The target is a bacterial flavin reductase like domain-containing protein.

Target sequence: MVSSDKITQKIAEIFGGNGMASVVEEAFARRFPEAVVLATTRSPEGKPNIITLGWWMRTSHKPPMVAISVAHKRFSYELLVRTGEFVLVIPPEEWADAAWLCGTKSGRDVDKFSQTGLKALNADKVSPPLIEGAVAQFECVVRAMVPTGDHTVFAGEVVAAHLGPSKPPLYSLNRSLKLGGVRAADR

Starting nanobody, numbered sequentially along the chain, as is the target: EVQLVESGGGLVQPGGSLRLSCAASDYSPDFFIMGWYRQAPGKGREFVAAIADEGITAYADSVKGRFTISRDNSKNTVYLQMNSLRAEDTAVYYCAARGRRRGRSYYWGQGTQVTVSS

The predicted pose of the binder on its target:
């Protein structure tokens, strides 16, 4: 049994306000499509988790670093604070259903690898797993945490990187977590 | 070699409070994450609370609203304020810390007993 429906909460947030909060959310909705990643974690007890994120960026070339923004209510937030490690995963577009599940269900309640059929592999440098078949993925060690309201930004140094099949990556296409691919634009 | 030394454990009645402290014996290393775990008799060690040097915190669901973690970076010390204590909080409480260096070194204290009687 899942603890909450993130899609229902997101819809309520979008439509619940009047004034500046509503305009801010409508303005953010104009950013789509946005690149989607997965982030894996693993508790010290050995339990892995996966979350789906749109709020990520590359933050440094030397050393190579990325950042992810994670809501405090997510189980992976607790795991990130406790362990300071994650794998950033660039999924192919055909993982849309798996990514939806990982973005809407809590890992406190379900085994996301079993539910999605995604296959965990051992990472080289960090405890969280790699995912077999990813377009690319990055083993990360958290170097800084910055609170940003109801989220925290975790800045991770890339300590290993992996290439997978050259496939179109996954995007979020609207504010209701519609996931899919985009086409190349020649224009 | 860095050692973590816990203090503040003891015997307390249900509904009572205790404040645990954990100090590093050595200025080095710079601890990125400090926290508390606990182990009740016959059970595995479980997460209680953690705090990063920037003040970011995480809590186990079982203690949210009752326990507060804090740290004093100038003293390399982490605290756990435990309020509204219950019998199920009885355990040995362990301080834990992790440095900023690549990766993998967790430091553990020896533990301090907390007993909530009756």

All structures and effects here come from comparing computer-modelled complexes, not from measurement.

What does Phe32→Tyr/Ala52→Thr do to the starting nanobody? These positions lie in CDR1 and CDR2, and neither has a known partner, because the starting design cannot be placed reliably on the target.

Prediction: The variant binds more weakly. Its placement is also uncertain, so no contacts explain the loss, and neither swap can be singled out. The starting design remains the template, the design on which the next swaps are made.

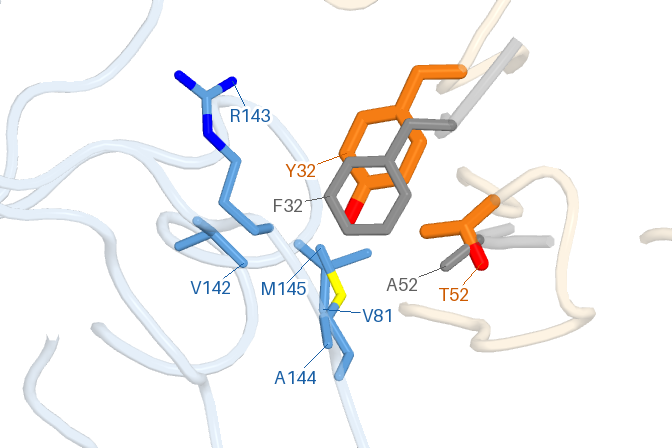
Phe32→Tyr/Ala52→Thr near target Val81 and Val142 to Met145, with old side chains in gray, new ones in orange and target residues in blue. These views use one predicted model apiece and draw its polar contacts as dashes; the text goes by what most predictions agree on, which may be fewer bonds.

How does Ile56→Val fare? It trims one carbon from a CDR2 side chain whose contacts are likewise unknown.

Prediction: The swap improves binding, and the nanobody now takes a definite position. Val56 rests against the target's Tyr77, Met145, Pro147 and Thr152, a largely nonpolar patch where a helix meets a strand. The shorter side chain may fit this patch more easily. This variant becomes the template.

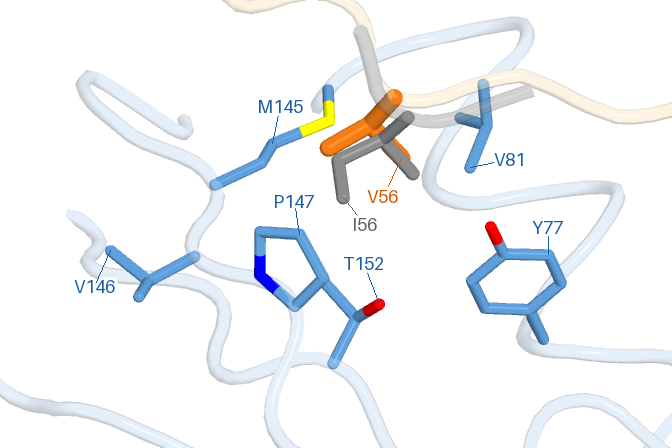
Ile56→Val with target Tyr77, Met145, Pro147 and Thr152.

What happens with Phe32→Tyr/Arg98→Lys? In the template, Phe32 lies against the target's Val142, Arg143 and Met145. Arg98, in CDR3, hydrogen-bonds to the backbone of target Thr83 and forms a salt bridge with Glu85.

Prediction: The pair brings a gain, and both swaps are carried forward. Tyr32 stays against Val142 and Met145 and adds a hydrogen bond to the Ala144 backbone. Lys98 keeps the salt bridge and touches Thr83 without bonding to it. Elsewhere, the binder's Glu54 gains a hydrogen bond to the Met145 backbone, while Val56 leaves Thr152. The new bonds along the target strand are a plausible cause, but the credit cannot be divided between the swaps.

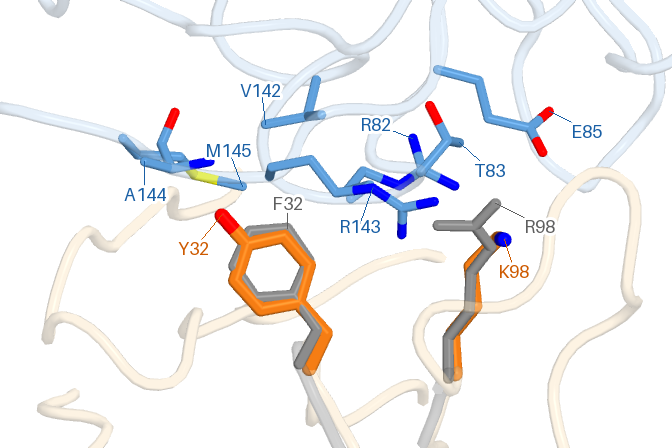
Phe32→Tyr/Arg98→Lys with target Thr83, Glu85 and Val142 to Met145.

What follows from Lys98→Ser? This replaces the long, positive side chain that touches target Thr83 and pairs with Glu85 with a short, neutral one.

Prediction: The variant binds far more weakly and has no dependable placement. Serine probably lacks the reach to meet these residues as lysine and arginine do, though the swap does not separate length from charge. Lys98 stays.

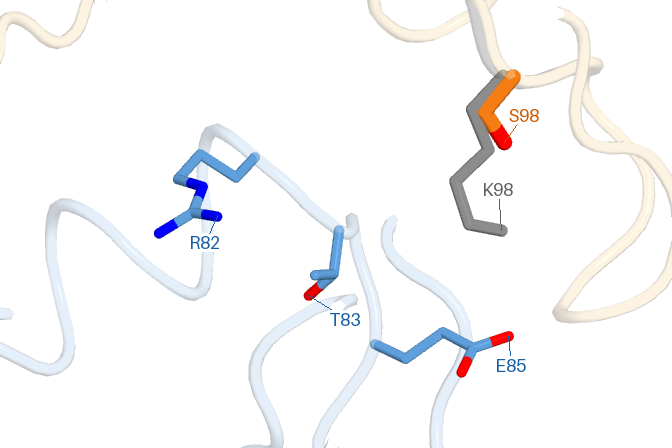
Lys98→Ser, overlaid on the template's pose, with target Arg82, Thr83 and Glu85.

What is the effect of Ala52→Tyr? The alanine's methyl group, in CDR2, sits against target Met145.

Prediction: The loss is large, and the model no longer settles on a binding position. A likely reason is that this spot has little room for a ring. The earlier threonine variant also did poorly, although it carried a second swap. The template keeps Ala52.

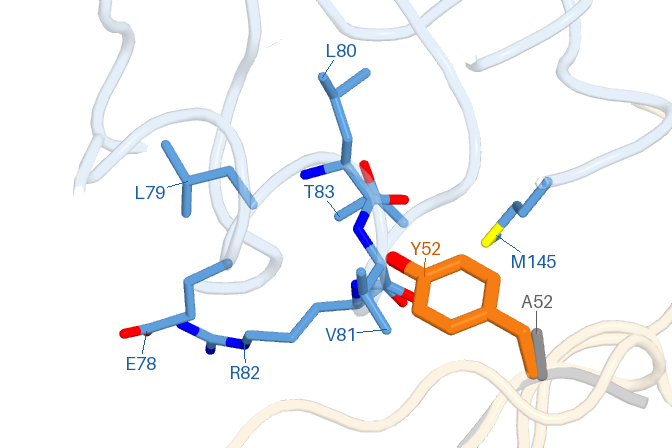
Ala52→Tyr, overlaid on the template's pose, with target Glu78 to Thr83 and Met145.

How does the design respond to Ala58→Leu? This CDR2 alanine meets Glu78 and Val81 on the target helix.

Prediction: Binding is greatly impaired, with no trustworthy complex to inspect. Leucine would suit a valine neighbour chemically, but the binder probably lies too close to the helix here to accept a larger, branched group. The swap is dropped.

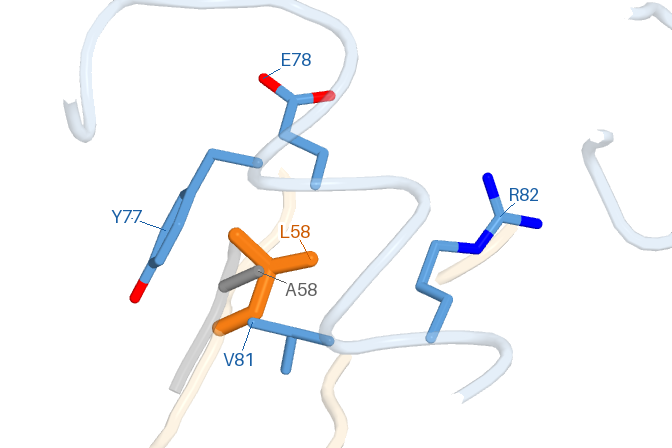
Ala58→Leu with target Tyr77, Glu78, Val81 and Arg82.

What comes of Tyr106→Gly? This CDR3 tyrosine leans on the target's loop residue Pro44 and on Arg82, and hydrogen-bonds to the Arg82 backbone.

Prediction: The variant binds much more weakly, and its position becomes uncertain. The missing contacts need not be the cause: glycine also frees the backbone, which may unsettle the shape of CDR3. The template is unchanged.

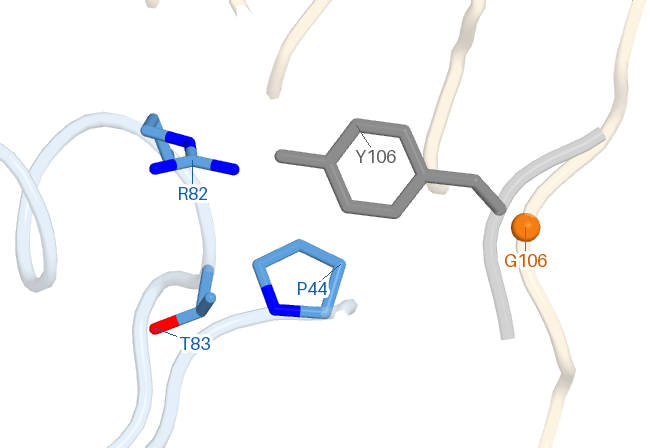
Tyr106→Gly, overlaid on the template's pose, with target Pro44, Arg82 and Thr83.

What does Ile33→Val do? The CDR1 isoleucine rests on Arg82 and Thr83 of the target helix.

Prediction: This is a large loss, leaving no reliable placement. The extra carbon of isoleucine may be needed to fill the space against the helix. The same swap helped at binder position 56, so a conservative change has to be judged at its own site. Ile33 is retained.

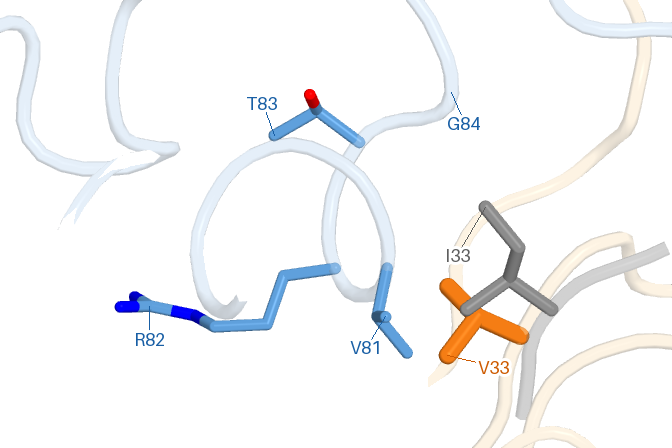
Ile33→Val with target Val81 to Gly84.

Does Glu54→Gln make a difference? The CDR2 glutamate touches target Met145 and hydrogen-bonds to its backbone.

Prediction: The variant binds more weakly and is set aside. Gln54 only grazes Met145 and loses the bond. The binder's Tyr32 shifts its hydrogen bond from the backbone of Ala144 to that of Val142, and Val56 picks up Val81. A carboxylate generally accepts a backbone NH bond more strongly than an amide does, which may explain the looser hold on this strand.

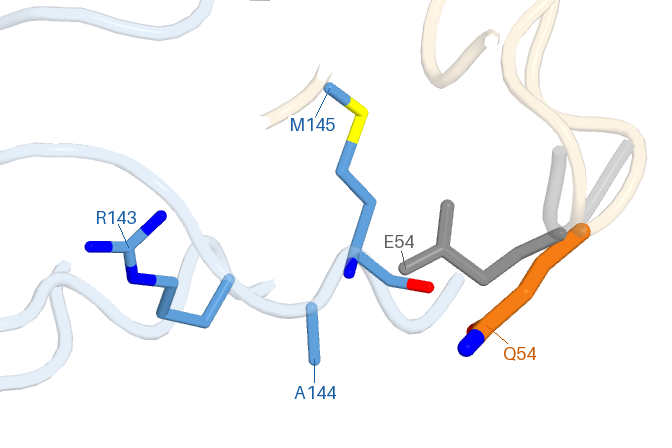
Glu54→Gln with target Arg143, Ala144 and Met145.

What happens with Tyr32→Ser/Tyr59→Arg? Tyr32 covers the target's Val142 and Met145 and bonds to the Ala144 backbone, while Tyr59, in CDR2, only brushes Glu78.

Prediction: Together they severely impair binding, and the nanobody cannot be positioned with confidence. Serine keeps a hydroxyl but lacks the ring's surface and reach, which could matter. The arginine could be responsible as well, since the two are not tested apart. Neither is kept.

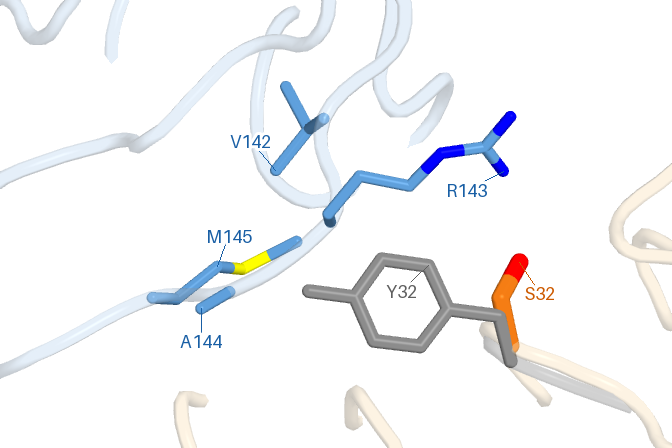
Tyr32→Ser, overlaid on the template's pose, with target Val142 to Met145.

How does Arg100→Gly turn out? This CDR3 residue hydrogen-bonds to target Arg143 through its own backbone.

Prediction: The result is a loss, so Arg100 stays. Gly100 has no consistent contact with the target. The binder's Val56 also leaves Tyr77, and its Arg102 moves away from Lys125 and Val159. Glycine has the backbone atoms for the same bond, so the likely problem is a looser loop that no longer presents them. A side chain can matter even when the backbone makes the contact.

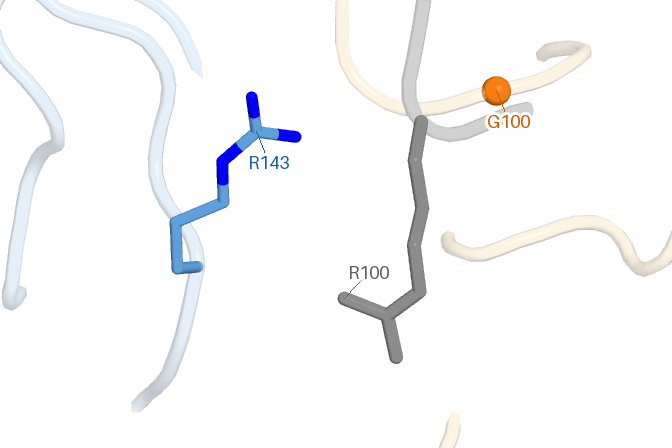
Arg100→Gly with target Arg143.

What is the effect of Gly103→Ser/Tyr106→His in CDR3? The backbone of Gly103 hydrogen-bonds to target Glu85, and Tyr106 touches Pro44 and Arg82 while bonding to the Arg82 backbone.

Prediction: Binding is essentially unchanged, and the template stands. His106 preserves the bond to Arg82 but not the tyrosine's other contacts. Ser103 makes no lasting contact, and the binder's Val56 loses Tyr77. These interactions appear dispensable, although opposing effects of the two swaps cannot be excluded.

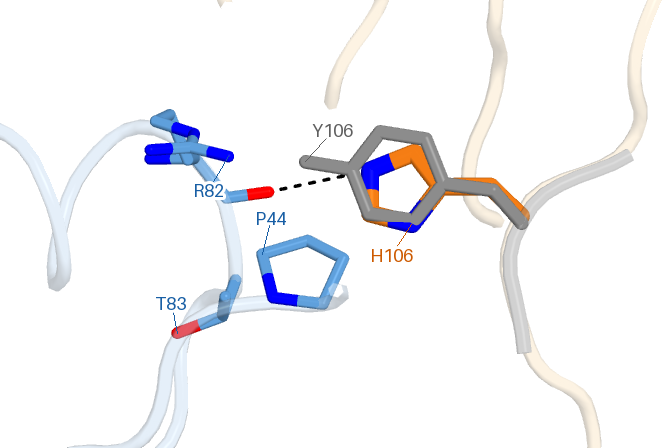
Tyr106→His with target Pro44, Arg82 and Thr83.

What about Tyr59→Trp? It enlarges an aromatic side chain that has only a glancing contact with target Glu78.

Prediction: The variant binds far more weakly, with no well-defined complex. So faint a contact does not explain this. Tyr59 may support the binder's own structure beside Ala58, which would also fit the loss in the variant containing Arg59. The tyrosine remains.

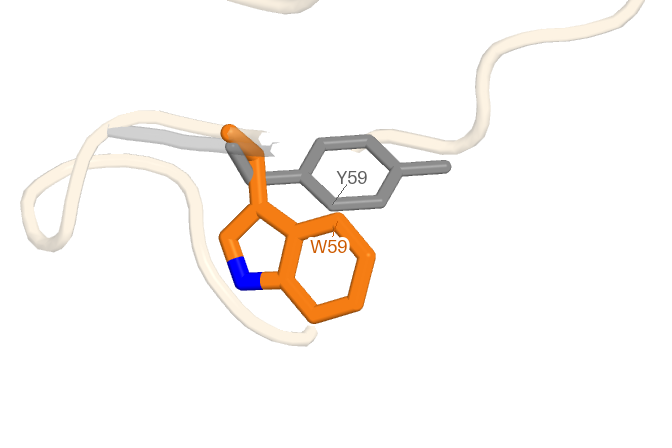
Tyr59→Trp, overlaid on the template's pose, with no target residue near enough to be drawn.

How does Tyr106→Asp fare? A short acid replaces the ring that meets target Pro44 and Arg82 and bonds to the Arg82 backbone.

Prediction: There is little change in binding, and the swap is not adopted. Asp106 makes no persistent contact. The binder's Lys98 loses its salt bridge to Glu85, while its Arg102 gains a hydrogen bond to the Lys125 backbone, perhaps in compensation. With histidine and aspartate both tolerated, the glycine result looks more like a matter of loop shape than of lost contacts.

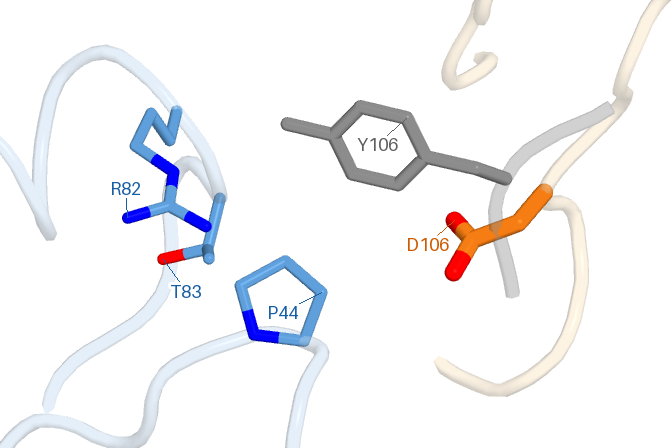
Tyr106→Asp with target Pro44, Arg82 and Thr83.

What does Ala58→Thr/Tyr106→Asp do? Ala58 sits against the target's Glu78 and Val81, and Tyr106 against Pro44 and Arg82.

Prediction: The pair causes a large loss, and the placement is no longer dependable. Since Asp106 alone made little difference, Thr58 is the probable cause. Both threonine and leucine now point to a space too tight for much more than a methyl group. Both swaps are discarded.

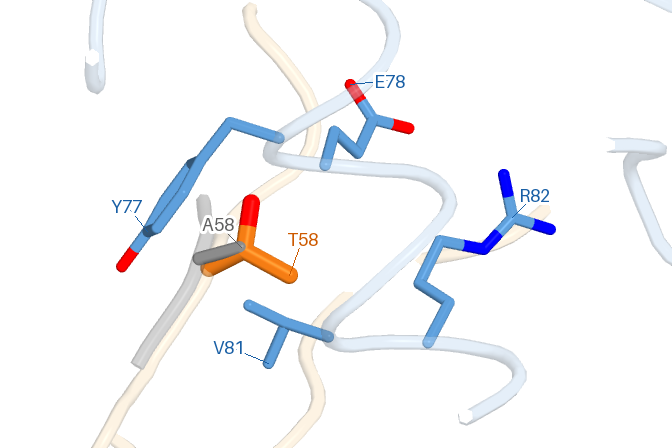
Ala58→Thr with target Tyr77, Glu78, Val81 and Arg82.

What follows from Arg102→Ala? This CDR3 arginine touches target Val159 and lies close to Lys125, which is also positive.

Prediction: The variant binds much more tightly and becomes the template. Ala102 nestles against Lys125, and the binder's Gly103 gains a backbone-to-backbone hydrogen bond with that lysine, although Val56 loses touch with Tyr77. Removing the charge repulsion and bulk probably lets CDR3 settle against the target loop.

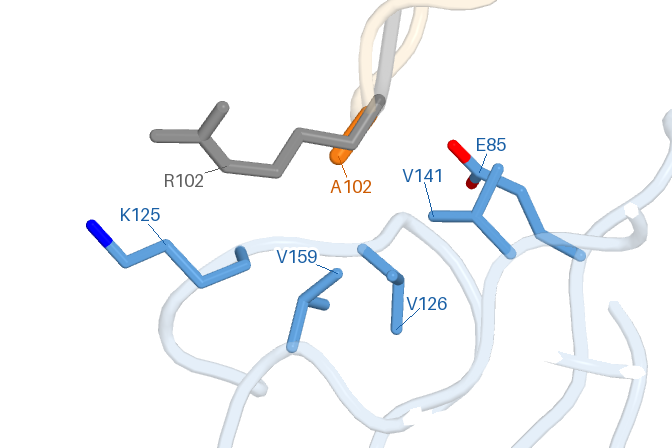
Arg102→Ala with target Glu85, Lys125, Val126, Val141 and Val159.

Does Asp53→Asn change anything? It neutralizes a CDR2 side chain that has no regular partner on the target.

Prediction: The swap improves binding and is kept. Asn53 has no regular partner either, so direct contacts do not account for the gain. An effect on CDR2 shape, or on the charge next to the binder's Glu54, is possible.

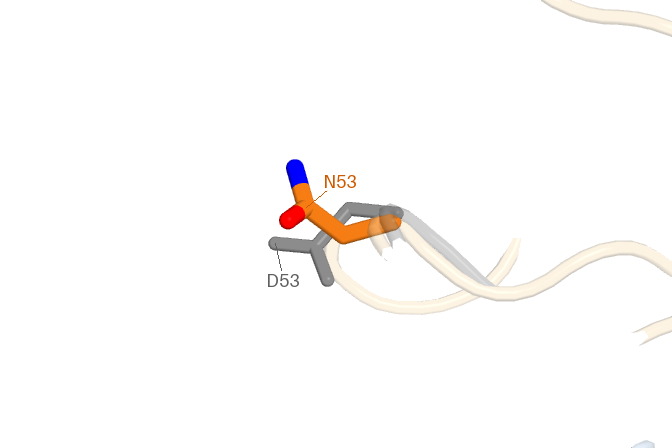
Asp53→Asn, with no target residue near enough to be drawn.

This variant is the best overall. It carries Phe32→Tyr/Asp53→Asn/Ile56→Val/Arg98→Lys/Arg102→Ala, has a confidently modelled interface, and is predicted to bind far more tightly than the starting nanobody.

Final sequence: EVQLVESGGGLVQPGGSLRLSCAASDYSPDFYIMGWYRQAPGKGREFVAAIANEGVTAYADSVKGRFTISRDNSKNTVYLQMNSLRAEDTAVYYCAAKGRRAGRSYYWGQGTQVTVSS

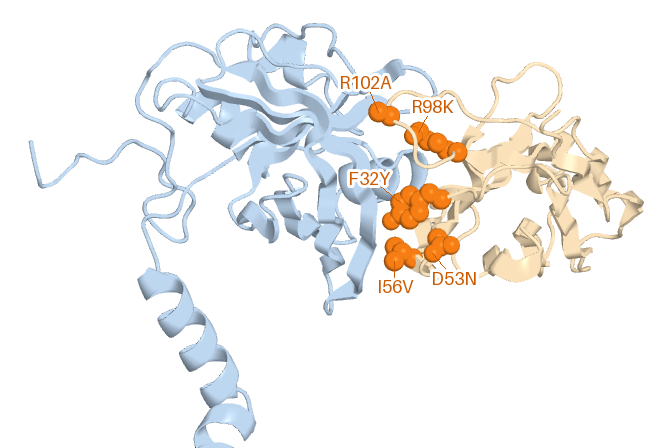
The whole final complex, with the target in pale blue, the binder in pale orange and side chains that differ from the start as orange spheres.

Against this target, the predictions favor a close fit to the helix from Tyr77 to Thr83 and to the strand from Val142 to Pro147. On the helix, the binder's Ile33 meets Arg82 and Thr83, and a small Ala58 fits against Glu78 and Val81. Binder residues Tyr37, Phe47 and Ala50 also surround Arg82, and the Thr57 backbone bonds to Tyr77, though none of these binder positions was varied. Around target Met145, the preferred binder side chains are compact and nonpolar, as in Ala52 and Val56, or able to bond to the strand's backbone, as in Tyr32 and Glu54.

In CDR3, the predictions favor a long, positive side chain at 98 facing target Glu85, arginine over glycine at 100, and a small, neutral residue at 102 beside target Lys125. Binder position 106 is more forgiving, and Asn53 and Tyr59 are preferred for reasons the contacts leave open. The things to avoid are extra bulk at binder positions 52 and 58, shorter side chains at 33 and 98, glycine at 100 or 106, and a positive charge next to the target's Lys125.